A tyrosine, the first of two side by side in one helix, stood out on the target surface, offering both an aromatic ring to pack against and a hydroxyl for hydrogen bonding. The target was GM21877 from Drosophila sechellia, possibly just one domain of it, and the binder was a 63-residue minibinder. Every structure and every effect on binding described here came from computation, not from experiment.

The target sequence: MFDTRITSVFDDTLYPKDLQKRAIVDQRLHYDSSALATTGRGLTAPLREGKTEIPKARFDALDEVYKTLDLFLESNDFLAGKYLTIADFHVIAVLSSTILLRDVDATMYPKLAGWIQRIRRLPYYEEANGSRMSQVANFIKSKKYTIV

The starting binder: MIKSFRRIFYEAFKLLLEFASKSDDGDDVPFFFRFSFALKMILKYAKERLKKYKPLYKKEKKK

Here is the predicted structure of the unmutated complex.
Amino acid sequence: MFDTRITSVFDDTLYPKDLQKRAIVDQRLHYDSSALATTGRGLTAPLREGKTEIPKARFDALDEVYKTLDLFLESNDFLAGKYLTIADFHVIAVLSSTILLRDVDATMYPKLAGWIQRIRRLPYYEEANGSRMSQVANFIKSKKYTIV
Amino acid sequence: MIKSFRRIFYEAFKLLLEFASKSDDGDDVPFFFRFSFALKMILKYAKERLKKYKPLYKKEKKK
Repeated sequence: MFDTRITSVFDDTLYPKDLQKRAIVDQRLHYDSSALATTGRGLTAPLREGKTEIPKARFDALDEVYKTLDLFLESNDFLAGKYLTIADFHVIAVLSSTILLRDVDATMYPKLAGWIQRIRRLPYYEEANGSRMSQVANFIKSKKYTIV
Repeated sequence: MIKSFRRIFYEAFKLLLEFASKSDDGDDVPFFFRFSFALKMILKYAKERLKKYKPLYKKEKKK
């Protein structure tokens, strides 16, 4: 049935009912909220406030988040396991902004870089990313700052 | 059909709202844009997955 297939997409893949798999997805969502998004704000808030110097430590903190995301992908094609989950979509929505400030070095974070390419190749990625990300990119590119 | 898309939207909206509300501050990527981006990705993914199985859902053509 059509409704059964919709439920299967969510229950078997996007947010699995299996308790161990669901716990991993939940952990990835909390990591995004507590680490990635917070670290990104640590970089953009000074820029929004008109500051021209950003401490190196804030970029180091973002690198530590990239290292952790890379580790999540060491044995998996996606952040919470073998298949796409809501964690992948939640994280890429934040990561697409932080990359504008600090690109993901493919030699240091090869699994994360590969994952980004897999997500970007989805046929609807550009549509979902929209003109808002262009506005974010223009804002960031308009800011002059030094890393101290 | 409409009811099914409403269910997809509801499930995605509920899950994203539950987790996104804990991180909302509206700085570099406002909550609304992160939520909207993730929601669009989930809806498009689900639509593509269902597209592969669409003929199996038409029970009026079942014999």

Each round applied substitutions to the best design so far, initially the starting binder. That binder had no reliably predicted position on the target, so its contacts were unknown.

Round 1 made D28E+A38P, both in the binder's second helix. Against the starting design, the pair likely lost on binding, and the binder still could not be placed. Proline lacks the backbone NH that a helix needs, so A38P may have disturbed the fold, although D28E could also have contributed.

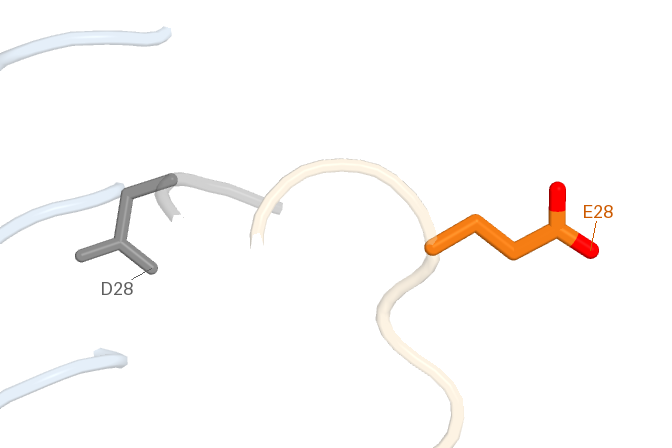
D28E, with the old binder laid onto the new pose and no target residue near enough to draw; in close-ups the old side chain is gray, the new one orange and target residues blue. Here and below, any dashes link polar atoms that lie close in one sampled model; only those that persist from model to model count as bonds in the text.

Round 2 tried Y45W+L56A, enlarging one side chain of the second helix and trimming another, neither with a known partner. Predicted affinity stayed about the same. The larger ring and the shorter side chain together left the docking unresolved.

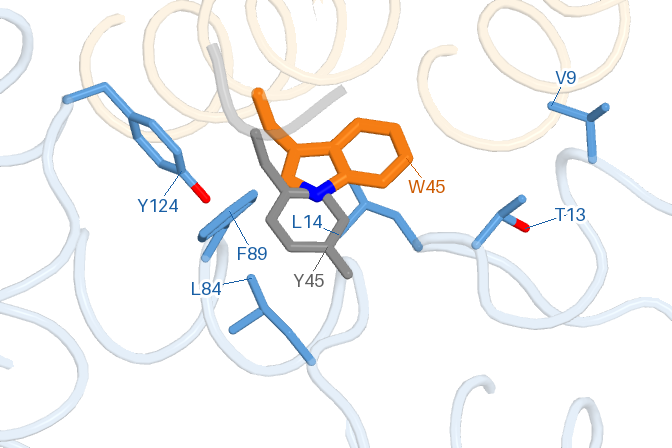
Y45W with target residues L14, L84, F89 and Y124.

Round 3 combined R7K+F37Y, one substitution in each helix. The binder was predicted to underperform the best design so far. Both changes were conservative, keeping a positive charge at 7 and adding only a hydroxyl at 37, and no dependable contacts were available to explain the loss.

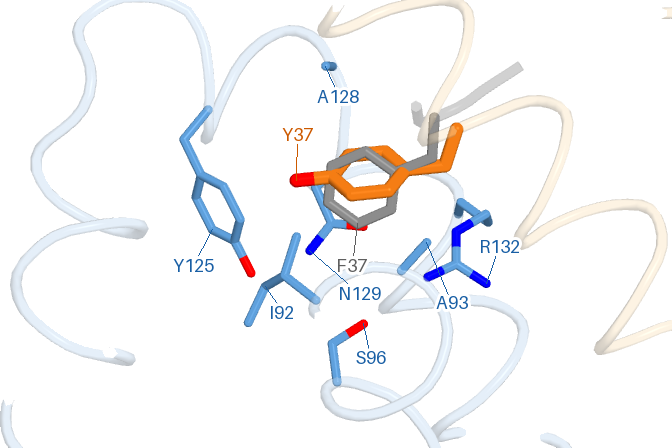
F37Y with target residues I92, A93, Y125 and A128.

Round 4 brought F19V+K44L, shrinking an aromatic in the first helix and removing a charge from the second. The modelled interaction roughly kept its strength. With the binder still unplaced, this said little about what either position might do in a settled interface.

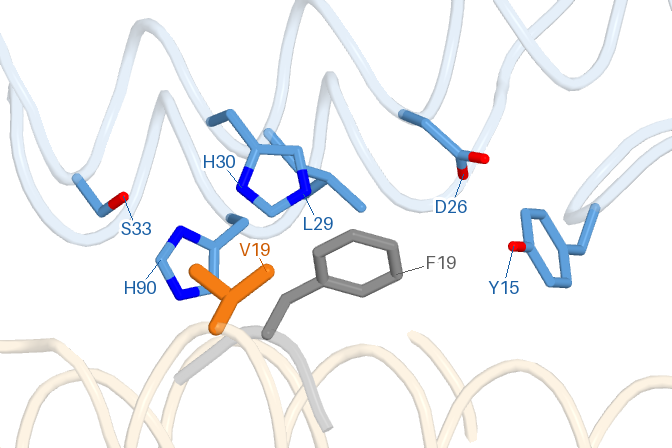
F19V with target residues L29, H30, S33 and H90.

In round 5, I8K+D28E put a positive charge in the first helix and again lengthened the acid at 28. The binder ended up binding worse in the prediction, with no credible docking. Both designs carrying D28E had now lost, which cast suspicion on it without isolating it.

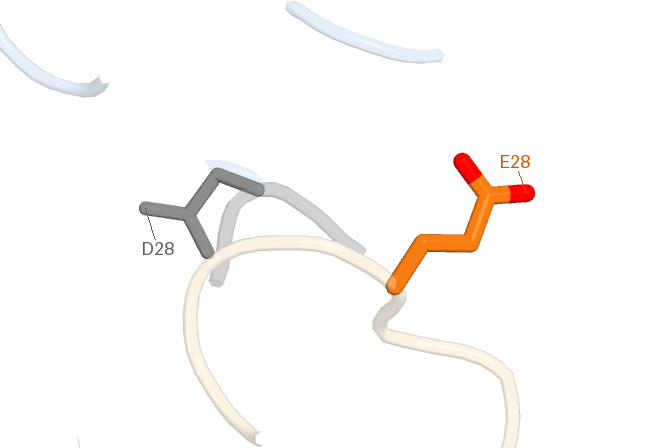
D28E, with the old binder laid onto the new pose and no target residue close enough to appear.

Round 6 added bulk to the second helix with A46I+L50Y. This made predicted binding essentially no different. The bigger side chains gave the binder no definite place to sit.

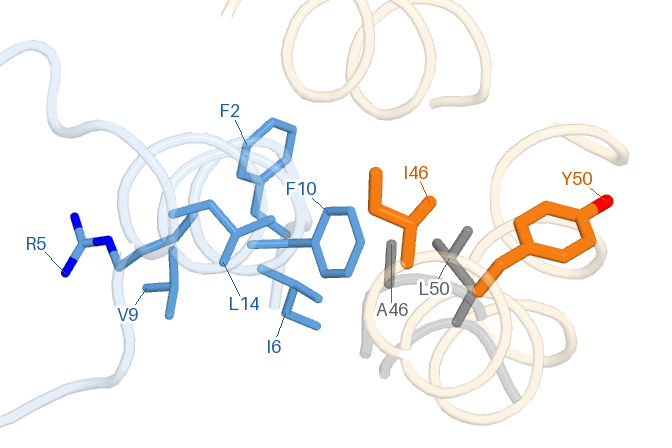
A46I+L50Y with target residues I6, V9, F10 and L14.

Round 7 introduced two charges through S4K+M41E, in the opening loop and the second helix. Against the best design so far, the pair likely lost on binding. Glutamate is costly to bury where methionine is comfortable, a possible cause, but the position of the complex remained too uncertain to tell.

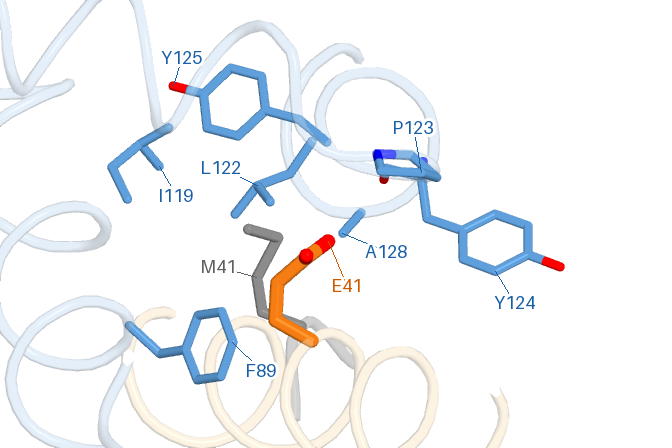
M41E with target residues F89, Y124, Y125 and A128.

Round 8 revisited the opening loop and second helix with S4W+Y45Q. Predicted affinity hardly moved, and the docking stayed uncertain. Position 4 had apparently accepted a very large residue, so serine itself seemed dispensable there.

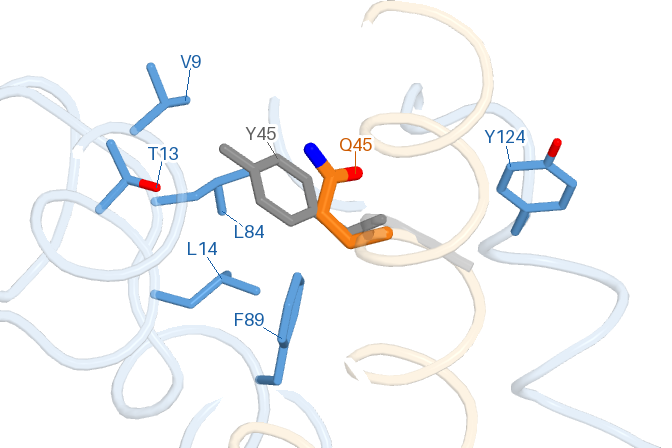
Y45Q with target residues T13, L14, F89 and Y124.

Round 9 tested K40R+Y45H, keeping a positive charge at 40 and placing a smaller, polar ring at 45, both in the second helix. The binder was expected to match the best design so far, and again it found no clear seat. Tryptophan, glutamine and histidine at 45 had now each been part of a tie.

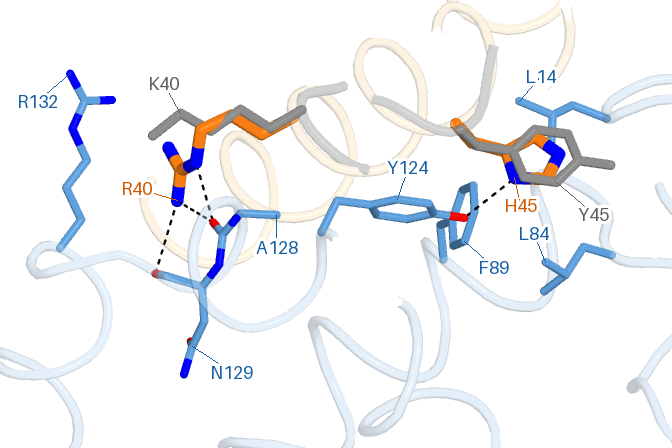
K40R+Y45H with target residues F89, Y124, A128 and R132.

Round 10 paired E11L+A38S, removing an acid from the first helix and adding a hydroxyl to the second. The computed interaction held about the same strength, with contacts still undefined. That serine appeared tolerable at 38 was consistent with a problem specific to proline in round 1, though it proved nothing.

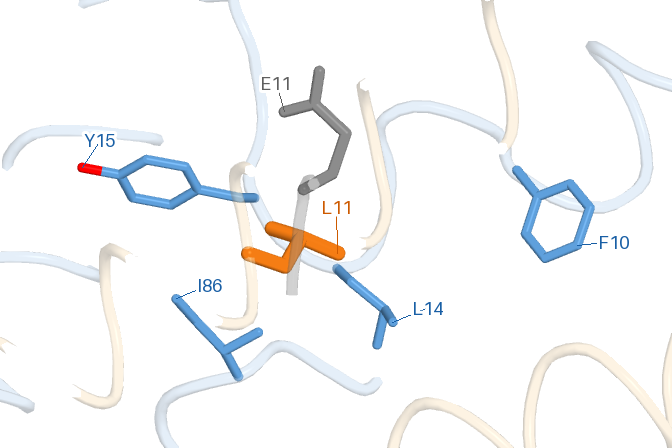
E11L with target residues F10, L14, Y15 and I86.

In round 11, F19W+R49Y enlarged the ring in the first helix and traded a charge for a ring in the second. The binder ended up with predicted binding much as before. Neither a smaller nor a larger residue at 19 had settled it onto the target.

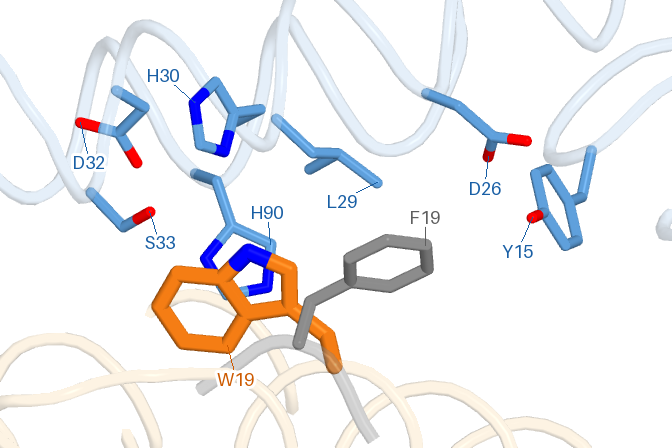
F19W with target residues L29, H30, S33 and H90.

Round 12 placed two aromatics in the second helix with D28W+M41F. These made predicted binding weaker and yielded no trustworthy arrangement. Aspartate near the start of a helix often stabilizes it, so replacing D28 may have mattered, as may the rigid ring at 41.

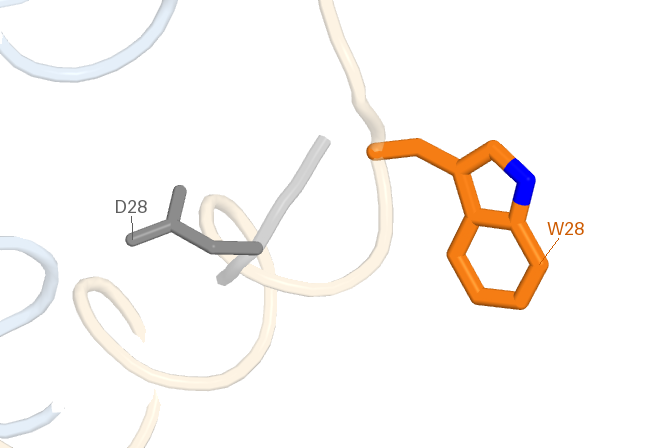
D28W, with the old binder laid onto the new pose and no target residue within drawing range.

Round 13 changed the same positions with D28T+M41I. Against the best design so far, this pair likely lost on binding, and the binder remained unplaced. Both new residues branch next to the backbone, which helices tend to disfavor. Every design that replaced D28 had lost, always with a second substitution present.

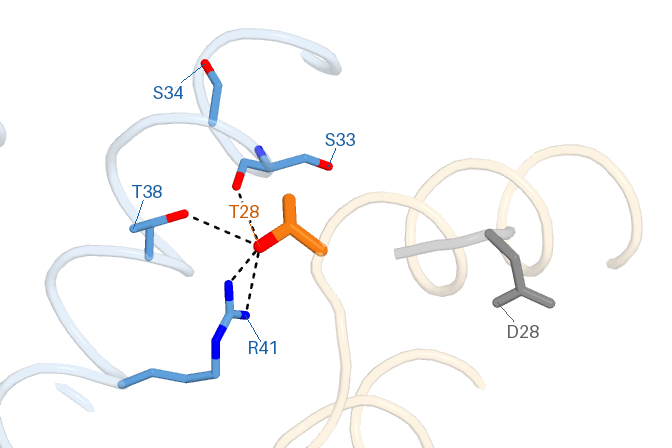
D28T, with the old binder laid onto the new pose, near target residues S33, S34, T38 and R41.

Round 14 made V29T+F37L in the second helix, adding polarity at one position and removing a ring at the other. Predicted affinity went down, again without usable contacts. Since both tyrosine and leucine at 37 had accompanied losses, phenylalanine may have suited that position particularly well.

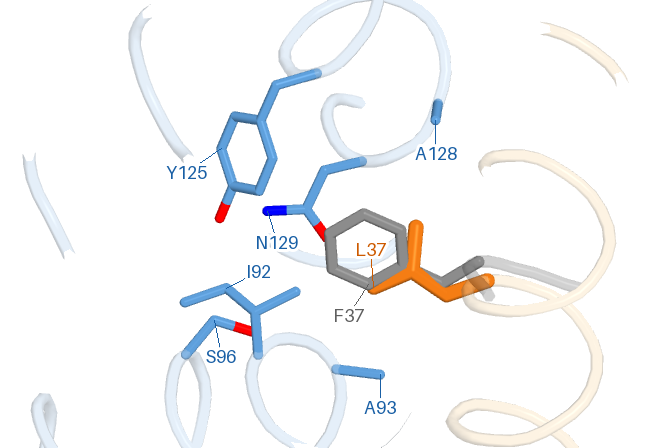
F37L with target residues I92, A93, Y125 and A128.

Round 15 tried F33E+Y45H, replacing two aromatics of the second helix that had no established contacts. The binder was predicted to outbind the best design so far, and both substitutions were carried forward.

A defined complex now emerged. Binder E33 lay against target R132, while binder H45 nestled among target L14, L84, F89 and Y124 and hydrogen bonded to that tyrosine. Histidine plausibly fitted because it combines a flat face with polar nitrogens, and glutamate may have suited an arginine neighbor better than phenylalanine did. Y45H had only tied when paired with K40R, so the gain may have depended on F33E or on the combination.

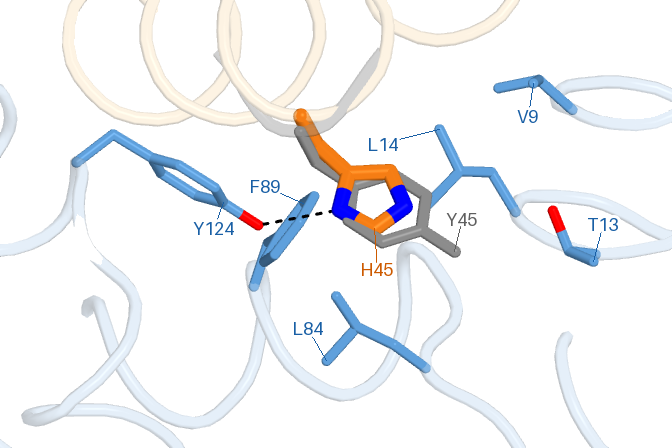
Y45H with target residues L14, L84, F89 and Y124.

Round 16 made I8D+P30I. Binder I8, in the first helix, had rested on target I6, whereas P30, early in the second helix, had no consistent partner. The modelled interaction gained a great deal of strength over the best design so far, and the pair was kept.

The binder shifted on the target. Its D8 lay against target T13 and hydrogen bonded to the backbone of target L14, and its I30 packed against target V136. Binder E11 left target F10 and the like-charged D11, meeting target Y15 and forming a salt bridge with target R22. Binder A12 reached target L14, while binder R7 lost touch with target I6. The gain probably reflected this whole rearrangement, in which an acid found a backbone partner, a hydrophobic contact replaced an idle proline and a repulsion disappeared. Neither substitution could take the credit alone.

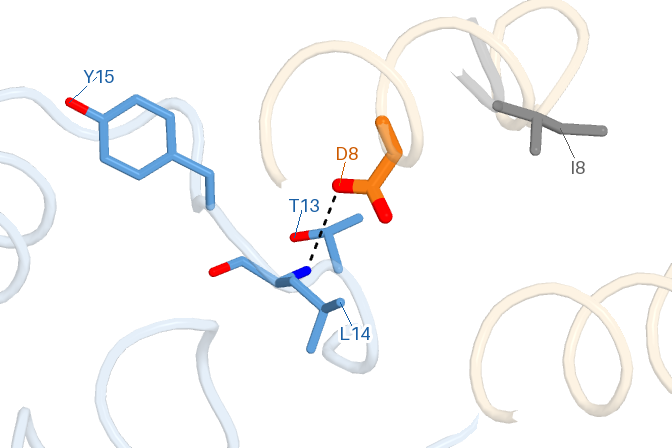
I8D, with the old binder laid onto the new pose, beside target residues T13, L14 and Y15.

Round 17 combined D27S+M41L. Binder D27, in the loop between the helices, had leaned on target R48 and formed a salt bridge with it. Binder M41 had packed against target F89, Y124, Y125 and A128. The binder ended up binding better in the prediction, and this became the best design so far.

L41 kept the same neighbors, perhaps filling the space with less flexibility than methionine and a more suitable shape than phenylalanine or isoleucine. S27 still touched target R48 but gave up the salt bridge. Nearby, binder D25 gained a hydrogen bond to target T44, and binder D24 exchanged its packing and salt bridge with target R41 for a backbone hydrogen bond. A backbone hydrogen bond of binder F19 moved from target S33 to H90. Removing one acid from a crowded acidic loop may have let it settle, but the two substitutions were not separated.

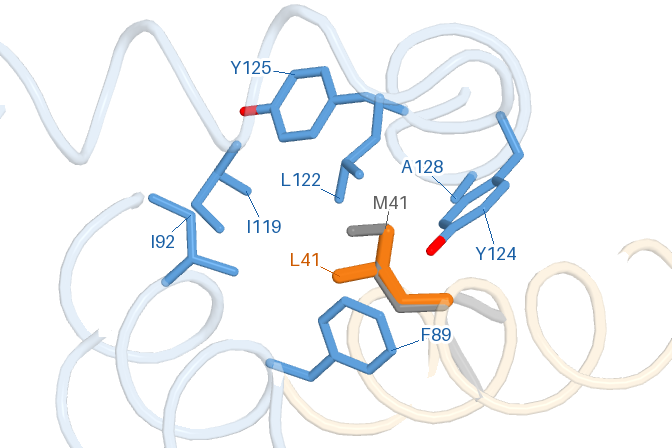
M41L with target residues F89, Y124, Y125 and A128.

Round 18 tried I2L+G26P. Binder I2, in the opening loop, had no lasting target contact, and G26, between the helices, only grazed target R48. The pair made predicted binding much weaker and was discarded.

Neither new residue held a contact. Binder D8 lost its hydrogen bond to the backbone of target L14, and binder A12 left target I86. There were apparent compensations: binder F5 met target F10, binder F37 met target R132, binder D24 regained its salt bridge with target R41, and binder R7 moved away from the like-charged target K17. Glycine allows backbone angles that proline forbids, so a distorted loop was the likelier cause, though I2L was not excluded.

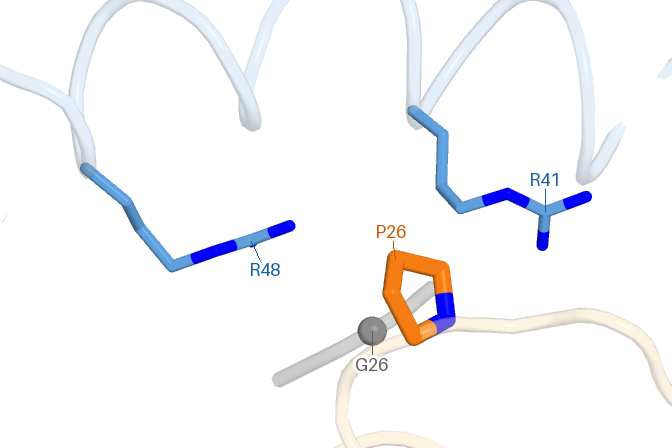
G26P with target residues R41 and R48.

The overall best was the round 17 design, carrying I8D+D27S+P30I+F33E+M41L+Y45H. It had a confidently modelled interface and was predicted to bind far better than the start.

Its sequence: MIKSFRRDFYEAFKLLLEFASKSDDGSDVIFFERFSFALKLILKHAKERLKKYKPLYKKEKKK

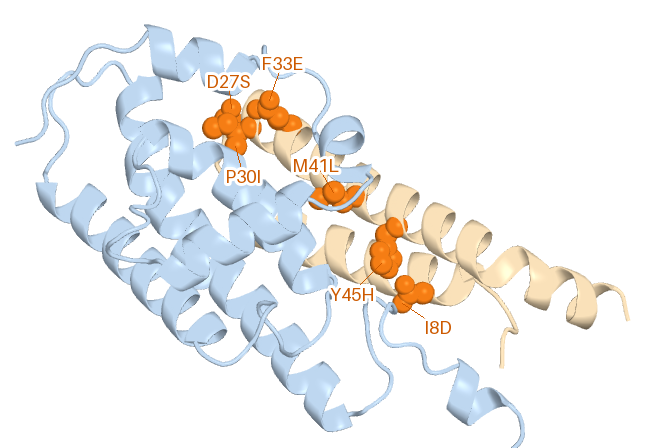
The final complex, with the target pale blue, the binder pale orange and the side chains that differ from the start as orange spheres.

The predictions favored a hydrophobic center in the binder's second helix: phenylalanine at 37 against target I92, A93, Y125 and A128, leucine at 41 against target F89 and the paired tyrosines, and isoleucine at 30 against target T44 and V136. Beside it they favored a polar ring at 45, where histidine hydrogen bonded to target Y124 and the backbone of target D12. From the first helix, nonpolar A12, L15 and F19 covered target L14, I86, L29 and H90.

Around that center, the models favored polar side chains with matching partners. Binder D8 met the backbone of target L14, and binder E33, having left target R132, hydrogen bonded to target S134. Binder E11 and D25 paired with target R22 and R48, binder K44 with target E127, and binder R49 and K52 with target D12. Many of these roles were read from the final model rather than tested there.

The predictions argued against proline at 26 or 38, against replacing D28 or F37, and against a charged, aromatic or beta-branched residue at 41. Each warning rested on paired substitutions, and all but the one at 26 came from binders that could not yet be placed on the target.